User: The target is the WWE domain of human probable E3 ubiquitin-protein ligase DTX2.

Target sequence: HLFPQHSAPGRGVVWEWLSDDGSWTAYEASVCDYLEQQVARGNQLVDLAPLGYNYTVNYTTHTQTNKTSSFCRSVRR

Starting minibinder: DEEAAEAAAEAAAGDVELSEEELRQIRRFGRRLARYLRRNRSRISPPLRMQIEDTLYYFKKLRKSRSARARRRLLRILRKVRRAVLAQ

A model of the two together, with the target as the first chain:
């Protein structure tokens, strides 16, 4: 891994999505945990429906896609 | 089902201009959704809050769009998100 880490050290990886104002917003802890589980299983495209989110996260493109609107946002680990 | 009927109507309309009532609904639902988010941010479930934020982004961008298809899609999304807010 060569990218700078943006997550808080010591607890586990925090995933973030890019807000409209250019700031990064952390996902809820349960979503971060789920995303890490799916990365560990080798999944490239993760559906967040089990957590109640109508969204997908694509680890290859680093995007969150809103399944309702097709709207995309950047995500980072 | 109401959502399926709305999606079908959206597809059937294509680029047909929106009615004055449809345009009024977009403005009303968008403004009310923005107010709802401001007043209730911490009380709204995280999944719904994310949907509301995405929807408001589209609402703000549509004010500059001339596409009837894009505006009709926005209206369908606004109606869906409004129903979710009312069900909470």

Reply: Every structure and binding outcome here is a computed prediction, and none has been measured.

User: The first step makes the binder replacements Glu53→Lys, Asp54→Gln, Tyr58→Ser and Ile77→Ser. What happens?

Reply: Binder Asp54 hydrogen-bonds to the target's Tyr55 and Asn66 and forms a salt bridge with its Arg73. Tyr58 lies against target Ser69 and Phe71, Ile77 meets Ser69, and Glu53 only grazes the surface. Predicted affinity falls steeply, so the start remains the incumbent, the best design so far. The variant cannot be placed reliably. Losing the aspartate's charge may matter, but the four effects cannot be separated.

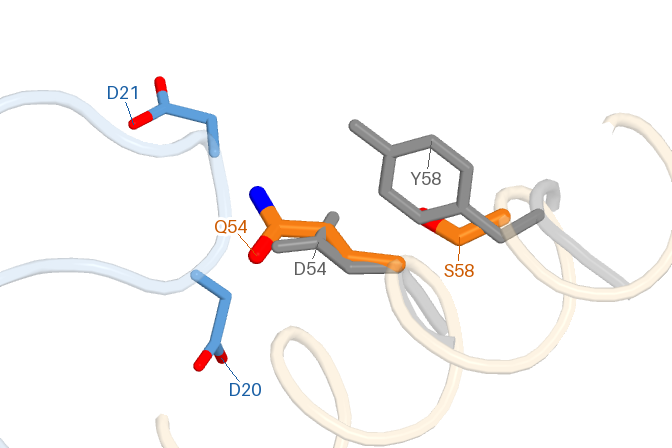
Asp54→Gln and Tyr58→Ser near target Asp20 and Asp21, with the old binder laid onto the new pose, old side chains gray, new ones orange and target residues blue. Each close-up shows one of several predicted models, with close polar atoms joined by dashes; the discussion ignores those that don't recur across predictions.

User: What about Glu3→Asp, Pro46→Arg, Tyr57→Ala and Lys61→Gln?

Reply: Pro46 rests on target Glu28, and Tyr57 on target Asp20 and Phe71, while the other two have no lasting contact. Predicted affinity rises, and all four replacements enter the incumbent. Arg46 stays against Glu28 and adds a hydrogen bond to the backbone of target Ala26, while Ala57 keeps Phe71. The added bond may help, though no replacement is isolated.

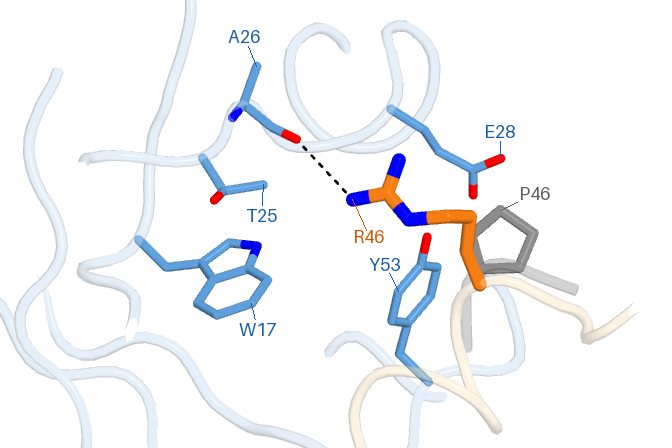
Pro46→Arg with target Trp17, Ala26 and Glu28.

User: How do Lys64→Arg and Ile77→Val fare?

Reply: Lys64 sits in a loop with no stable partner, and Ile77, in the fourth helix, touches target Ser69. Predicted affinity holds about level, and the incumbent stays. Val77 meets target Thr68 as well as Ser69, suggesting that a smaller branched side chain suffices.

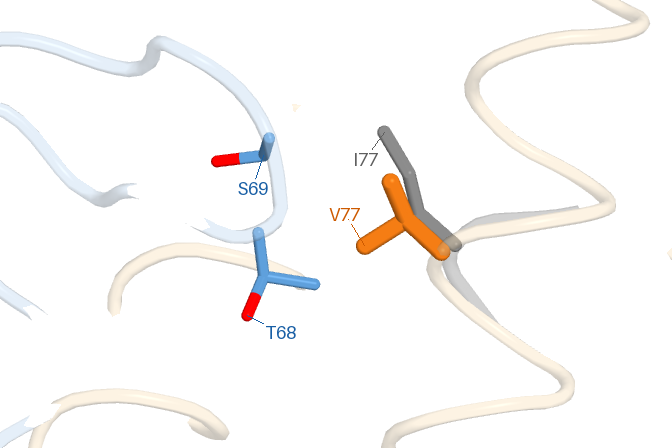
Ile77→Val beside target Thr68 and Ser69.

User: And Met50→Val alone?

Reply: Met50, in the third helix, nestles among target Trp17, Tyr53 and Tyr55, with a backbone hydrogen bond to Tyr55. The variant is far less likely to bind, by the model, and is dropped. No dependable bound arrangement emerges. Short, branched valine probably cannot reach between these aromatic rings as flexible methionine does.

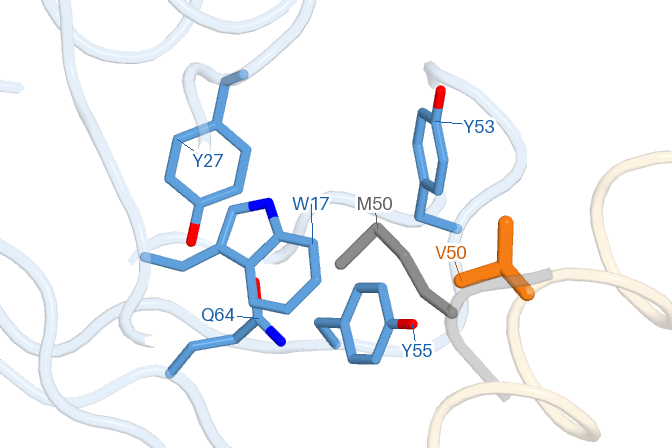
Met50→Val among target Trp17, Tyr27, Tyr53 and Tyr55.

User: What follows from Gly30→Ala, Arg46→Glu, Gln51→Asn and Glu53→Arg?

Reply: Gln51 lies against target Tyr55 and hydrogen-bonds to Asn66 and Thr68. Arg46 engages target Ala26 and Glu28, Glu53 is peripheral, and Gly30 has no regular contact. Predicted affinity falls sharply, leaving the incumbent in place. Asn51 keeps the Asn66 bond but loses Thr68 and the Tyr55 packing, while Glu46 meets target His1 and Tyr53, close to the like-charged Glu28. Asparagine's shorter reach is one possible cause.

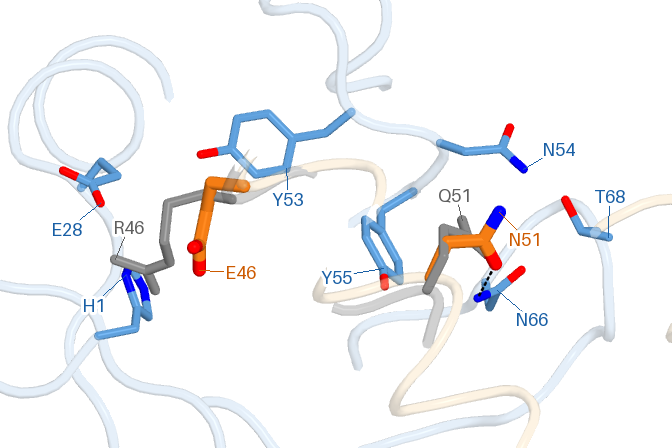
Arg46→Glu and Gln51→Asn with target His1, Glu28, Tyr55, Asn66 and Thr68.

User: Suppose the step is Tyr58→Phe with Gln61→Met?

Reply: In the incumbent, Tyr58 leans on target Phe71, which Gln61 merely brushes. There is little change in predicted affinity, and neither is kept. Phe58 contacts target Ser69 and Phe71, and Met61 remains marginal, so the tyrosine hydroxyl appears dispensable.

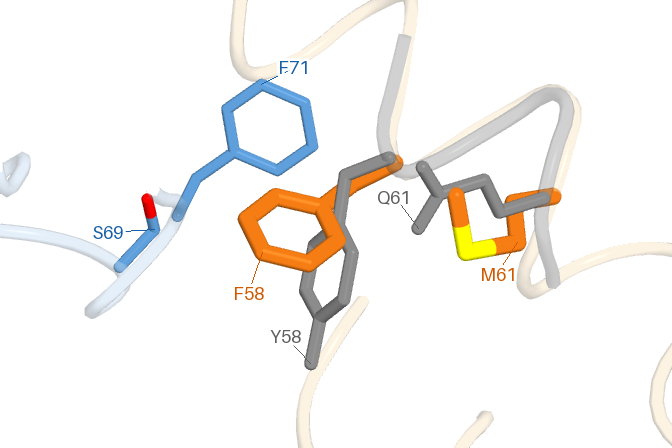
Tyr58→Phe and Gln61→Met beside target Ser69 and Phe71.

User: What do Pro47→Val and Asp54→Glu do?

Reply: Pro47 sits against target Gly52 and Tyr53, and Asp54 links target Tyr55, Asn66 and Arg73. The model makes this variant much less likely to bind, and it is set aside. Glu54 keeps the aspartate's partners, but the binder shifts: Val47 moves among the target's aromatic rings, Met50 loses its backbone bond to Tyr55, and Gln51 its bond to Asn66. Either the longer acid or the loss of proline could displace the helix.

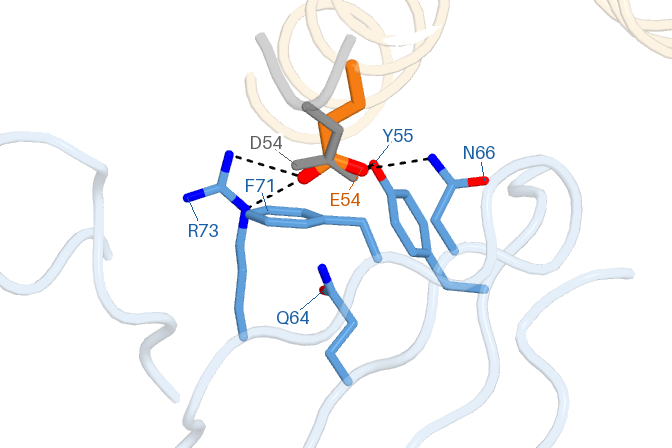
Asp54→Glu with target Tyr55, Asn66, Phe71 and Arg73.

User: And Ile44→Leu with Gln51→Met?

Reply: Ile44 is a loop residue without a steady target contact, whereas Gln51 bonds to target Asn66 and Thr68. Predicted affinity falls a long way, and the incumbent stands. The complex is too uncertain to read contacts from. Methionine lacks glutamine's hydrogen-bonding amide, a plausible cause, although Leu44 could contribute.

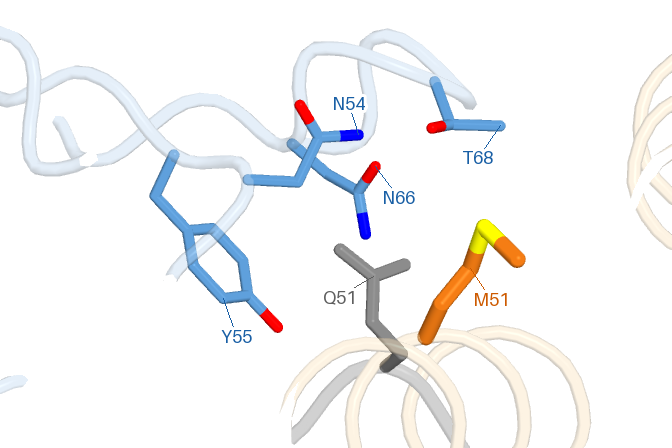
Gln51→Met near target Asn54, Tyr55, Asn66 and Thr68.

User: What does Ile77→Val do by itself?

Reply: Ile77 touches target Ser69. The variant is about as likely to bind, by the model, and is not adopted. Val77 again reaches target Thr68 and Ser69, while binder Arg73 loses its bond to the Ser69 backbone. These small changes may offset each other.

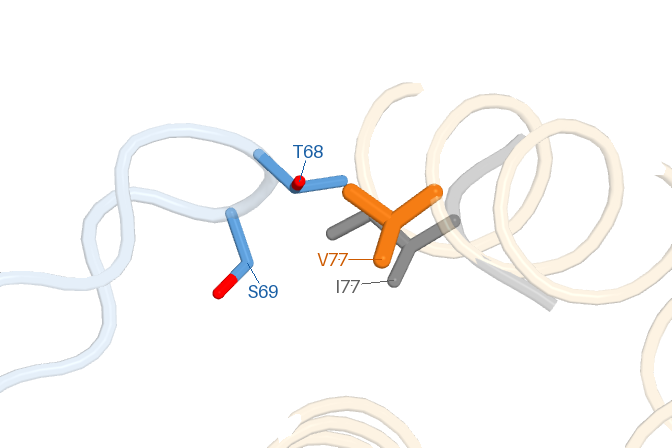
Ile77→Val with target Thr68 and Ser69.

User: How about Arg46→His and Gln61→Leu?

Reply: Arg46 bonds to target Ala26 and lies against Glu28, and Gln61 skims target Phe71. Predicted affinity hardly moves, so the incumbent continues. His46 retains only Glu28, Leu61 has no persistent contact, and binder Tyr58 gains bonds to the target backbone. The Ala26 bond therefore seems replaceable.

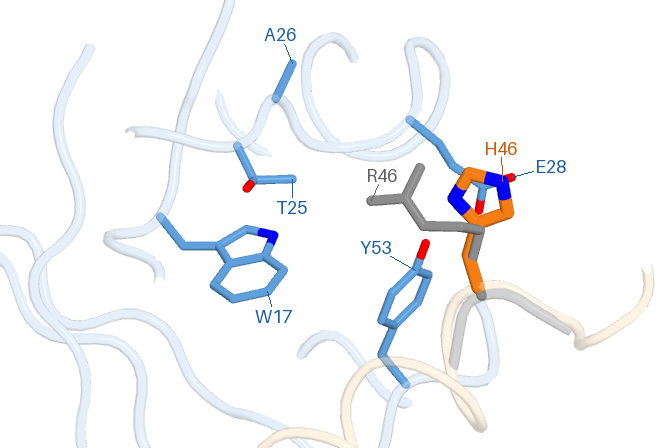
Arg46→His near target Ala26 and Glu28.

User: What if Arg32→Glu accompanies Ile77→Val?

Reply: Arg32, in the second helix, has no regular target partner, and Ile77 rests on target Ser69. The pair is more likely to bind, by the model, and both are carried forward. Val77 keeps Ser69, and Glu32 makes no lasting contact. Since valine alone changes little, Glu32 seems to make the difference, alone or together with it. Its contacts do not explain why, though it might ease repulsion within an arginine-rich helix.

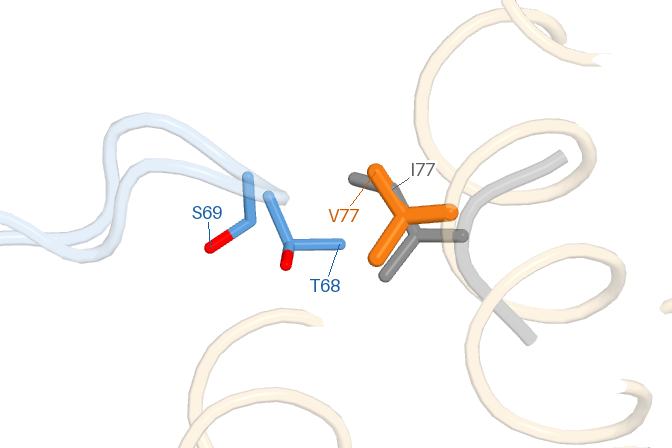
Ile77→Val next to target Thr68 and Ser69.

User: And Tyr58→Leu?

Reply: Tyr58 now lies against target Ser69 and Phe71. Predicted affinity rises, and Leu58 joins the incumbent. It touches only Phe71, so added contacts cannot account for the gain. Leucine may fit that ring more comfortably or better support the binder's helix.

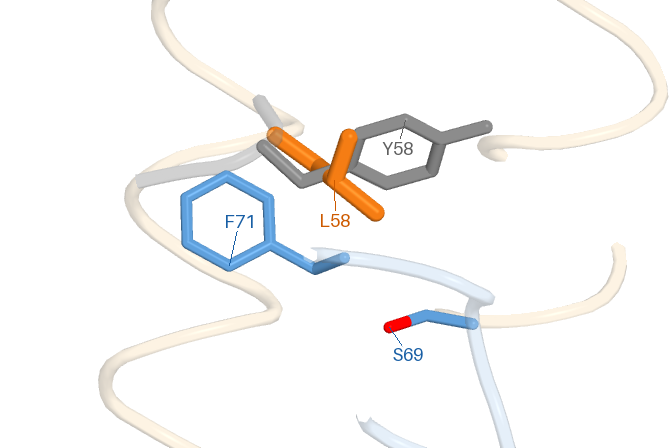
Tyr58→Leu beside target Ser69 and Phe71.

User: What happens with Arg73→Asn in the binder?

Reply: This arginine hydrogen-bonds to the backbone of target Ser69. Predicted affinity is essentially unchanged, and arginine stays. Asn73 makes the same bond, which suggests that neither length nor positive charge is required here.

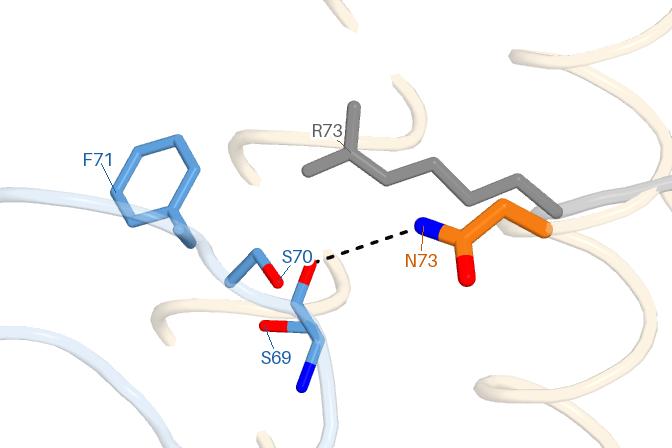
Binder Arg73→Asn with target Ser69, Ser70 and Phe71.

User: How does Gln61→Leu fare alone?

Reply: Gln61 only grazes target Phe71. The model finds binding about equally likely, and the incumbent is retained. Leu61 also grazes the ring, while binder Leu58 loses its packing there. Position 61 is probably too peripheral to reward a hydrophobic side chain.

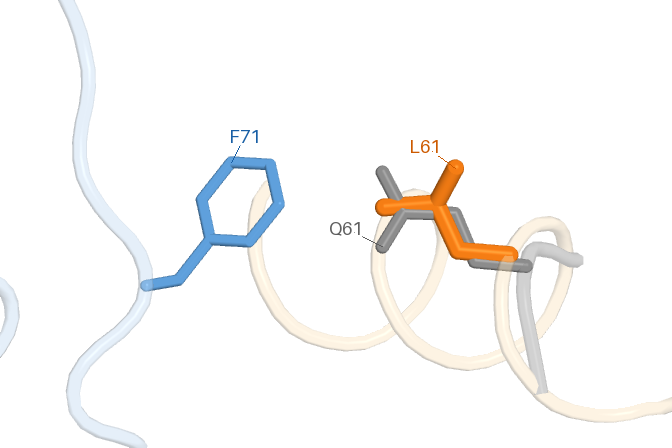
Gln61→Leu near target Phe71.

User: And Gln61→Val?

Reply: The starting point is the same light touch on target Phe71. Predicted affinity again stays level, so glutamine remains. Val61 has no stable contact, consistent with a minor role for this position. A salt bridge appears between binder Asp1 and target Lys67, without evident benefit.

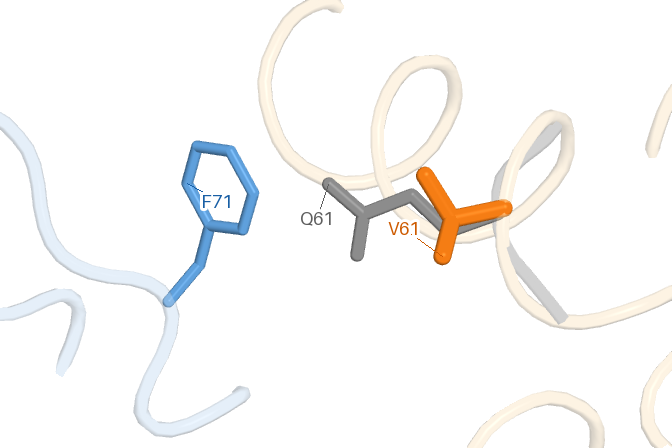
Gln61→Val near target Phe71.

User: What about Glu53→Ala together with Gln61→Leu?

Reply: Glu53 brushes target Trp17, Asp20 and Arg73, and Gln61 brushes target Phe71. Binding is no more or less likely, by the model, and neither replacement is kept. Both new side chains remain at the fringe, so the glutamate's charge seems to add little.

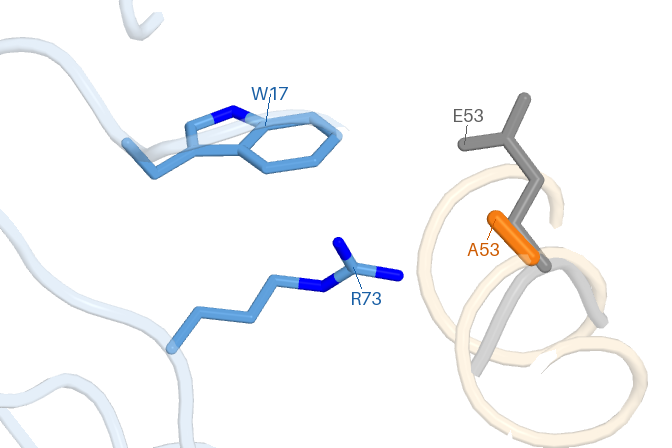
Glu53→Ala with target Trp17 and Arg73.

User: What comes of Asn40→Arg, Arg41→Ile, Gln51→Asn and Glu53→Arg?

Reply: Asn40 and Arg41 lack steady target contacts and Glu53 is marginal, while Gln51 engages target Tyr55, Asn66 and Thr68. Predicted affinity falls heavily, and the incumbent holds. Asn51 again loses the Thr68 bond and Tyr55 packing, and binder Lys80 leaves Thr68. Shortening residue 51 is a likely cause, but both steps with Asn51 also carry Arg53, so their effects remain entangled.

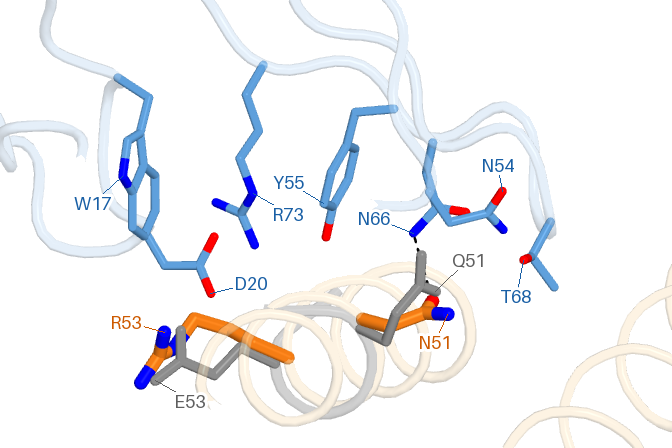
Gln51→Asn and Glu53→Arg with target Trp17, Tyr55, Asn66, Thr68 and Arg73.

User: And Gln51→Met on its own?

Reply: The glutamine hydrogen-bonds to target Asn66 and Thr68. By the model, the variant is far less likely to bind, so Gln51 stays. Met51 fits against target Asn54, Asn66 and Thr68 and keeps the backbone bond to Tyr55, but both side-chain hydrogen bonds vanish. Packing apparently cannot substitute for an amide on this polar patch.

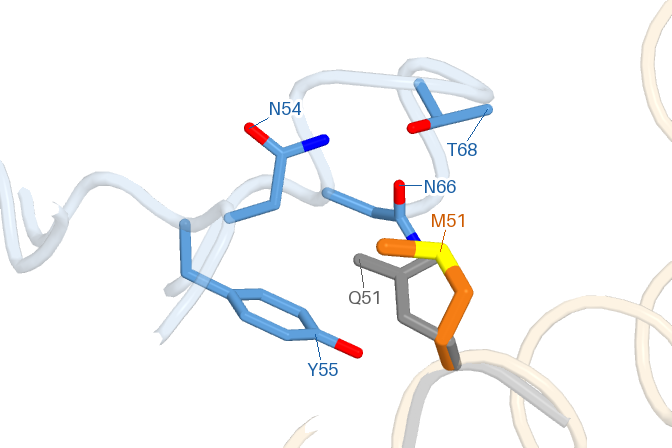
Gln51→Met among target Asn54, Tyr55, Asn66 and Thr68.

User: What do Arg46→Glu and Phe59→Arg give?

Reply: Arg46 contacts target Ala26 and Glu28, and Phe59 has no consistent target partner. Predicted affinity is much the same, and the incumbent stays. Glu46 sits near the like-charged Glu28 but hydrogen-bonds to target Tyr53, perhaps compensating, while Arg59 makes no lasting contact. This hints that the earlier fall involving Glu46 owes more to the accompanying replacements.

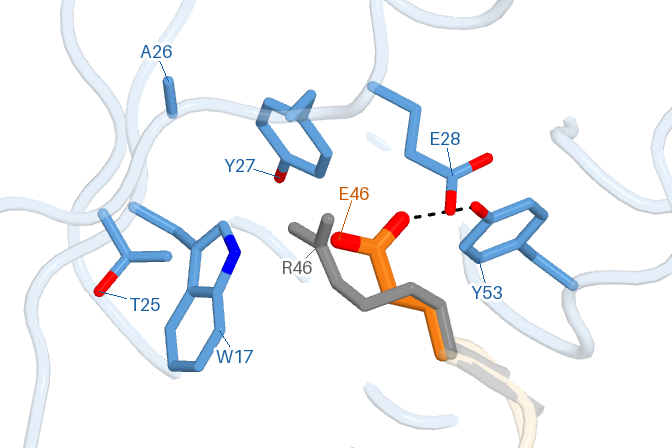
Arg46→Glu with target Ala26, Glu28 and Tyr53.

User: Which design comes out best overall?

Reply: It is this sequence: DEDAAEAAAEAAAGDVELSEEELRQIRRFGRELARYLRRNRSRISRPLRMQIEDTLALFKQLRKSRSARARRRLLRVLRKVRRAVLAQ

It carries Glu3→Asp, Arg32→Glu, Pro46→Arg, Tyr57→Ala, Tyr58→Leu, Lys61→Gln and Ile77→Val. Its predicted affinity is far above the start's, and its interface is modelled with confidence.

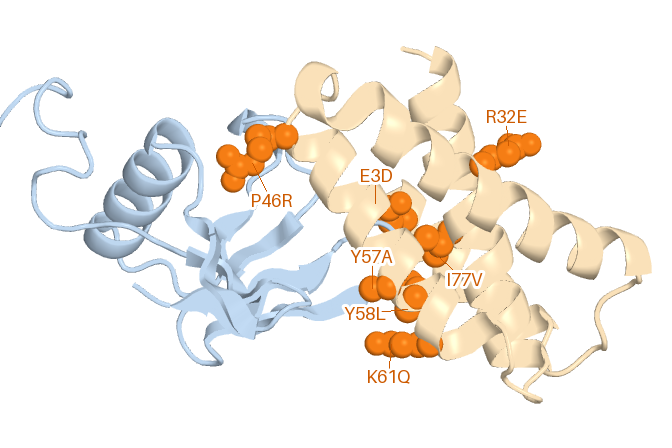
The whole final complex, with the target pale blue, the binder pale orange and side chains that differ from the start as orange spheres.

User: What does this target want from a binder?

Reply: The predictions favor a helix that combines hydrophobic packing with well-placed polar groups. The clearest preferences are at binder positions 50 and 51: a long, flexible methionine among target Trp17, Tyr53 and Tyr55, and a glutamine whose amide reaches both target Asn66 and Thr68. They also favor keeping Pro47 against target Gly52 and Tyr53, and the short acid Asp54 between target Tyr55, Asn66 and Arg73, though neither is varied alone.

Around that core, leucine is favored over tyrosine at binder position 58, where it shares target Phe71 with Ala57. The binder's Arg73, Val77 and Lys80 line the target loop at Thr68 and Ser69, and its Asp3 meets target Asn54 and Lys67. Binder positions 46, 61 and 73 tolerate other side chains, and Glu32 appears helpful from outside the interface.

The changes to avoid, by the model, are valine at 50 and methionine at 51. Combinations that shorten Gln51 or alter Asp54 also bring large falls in predicted affinity.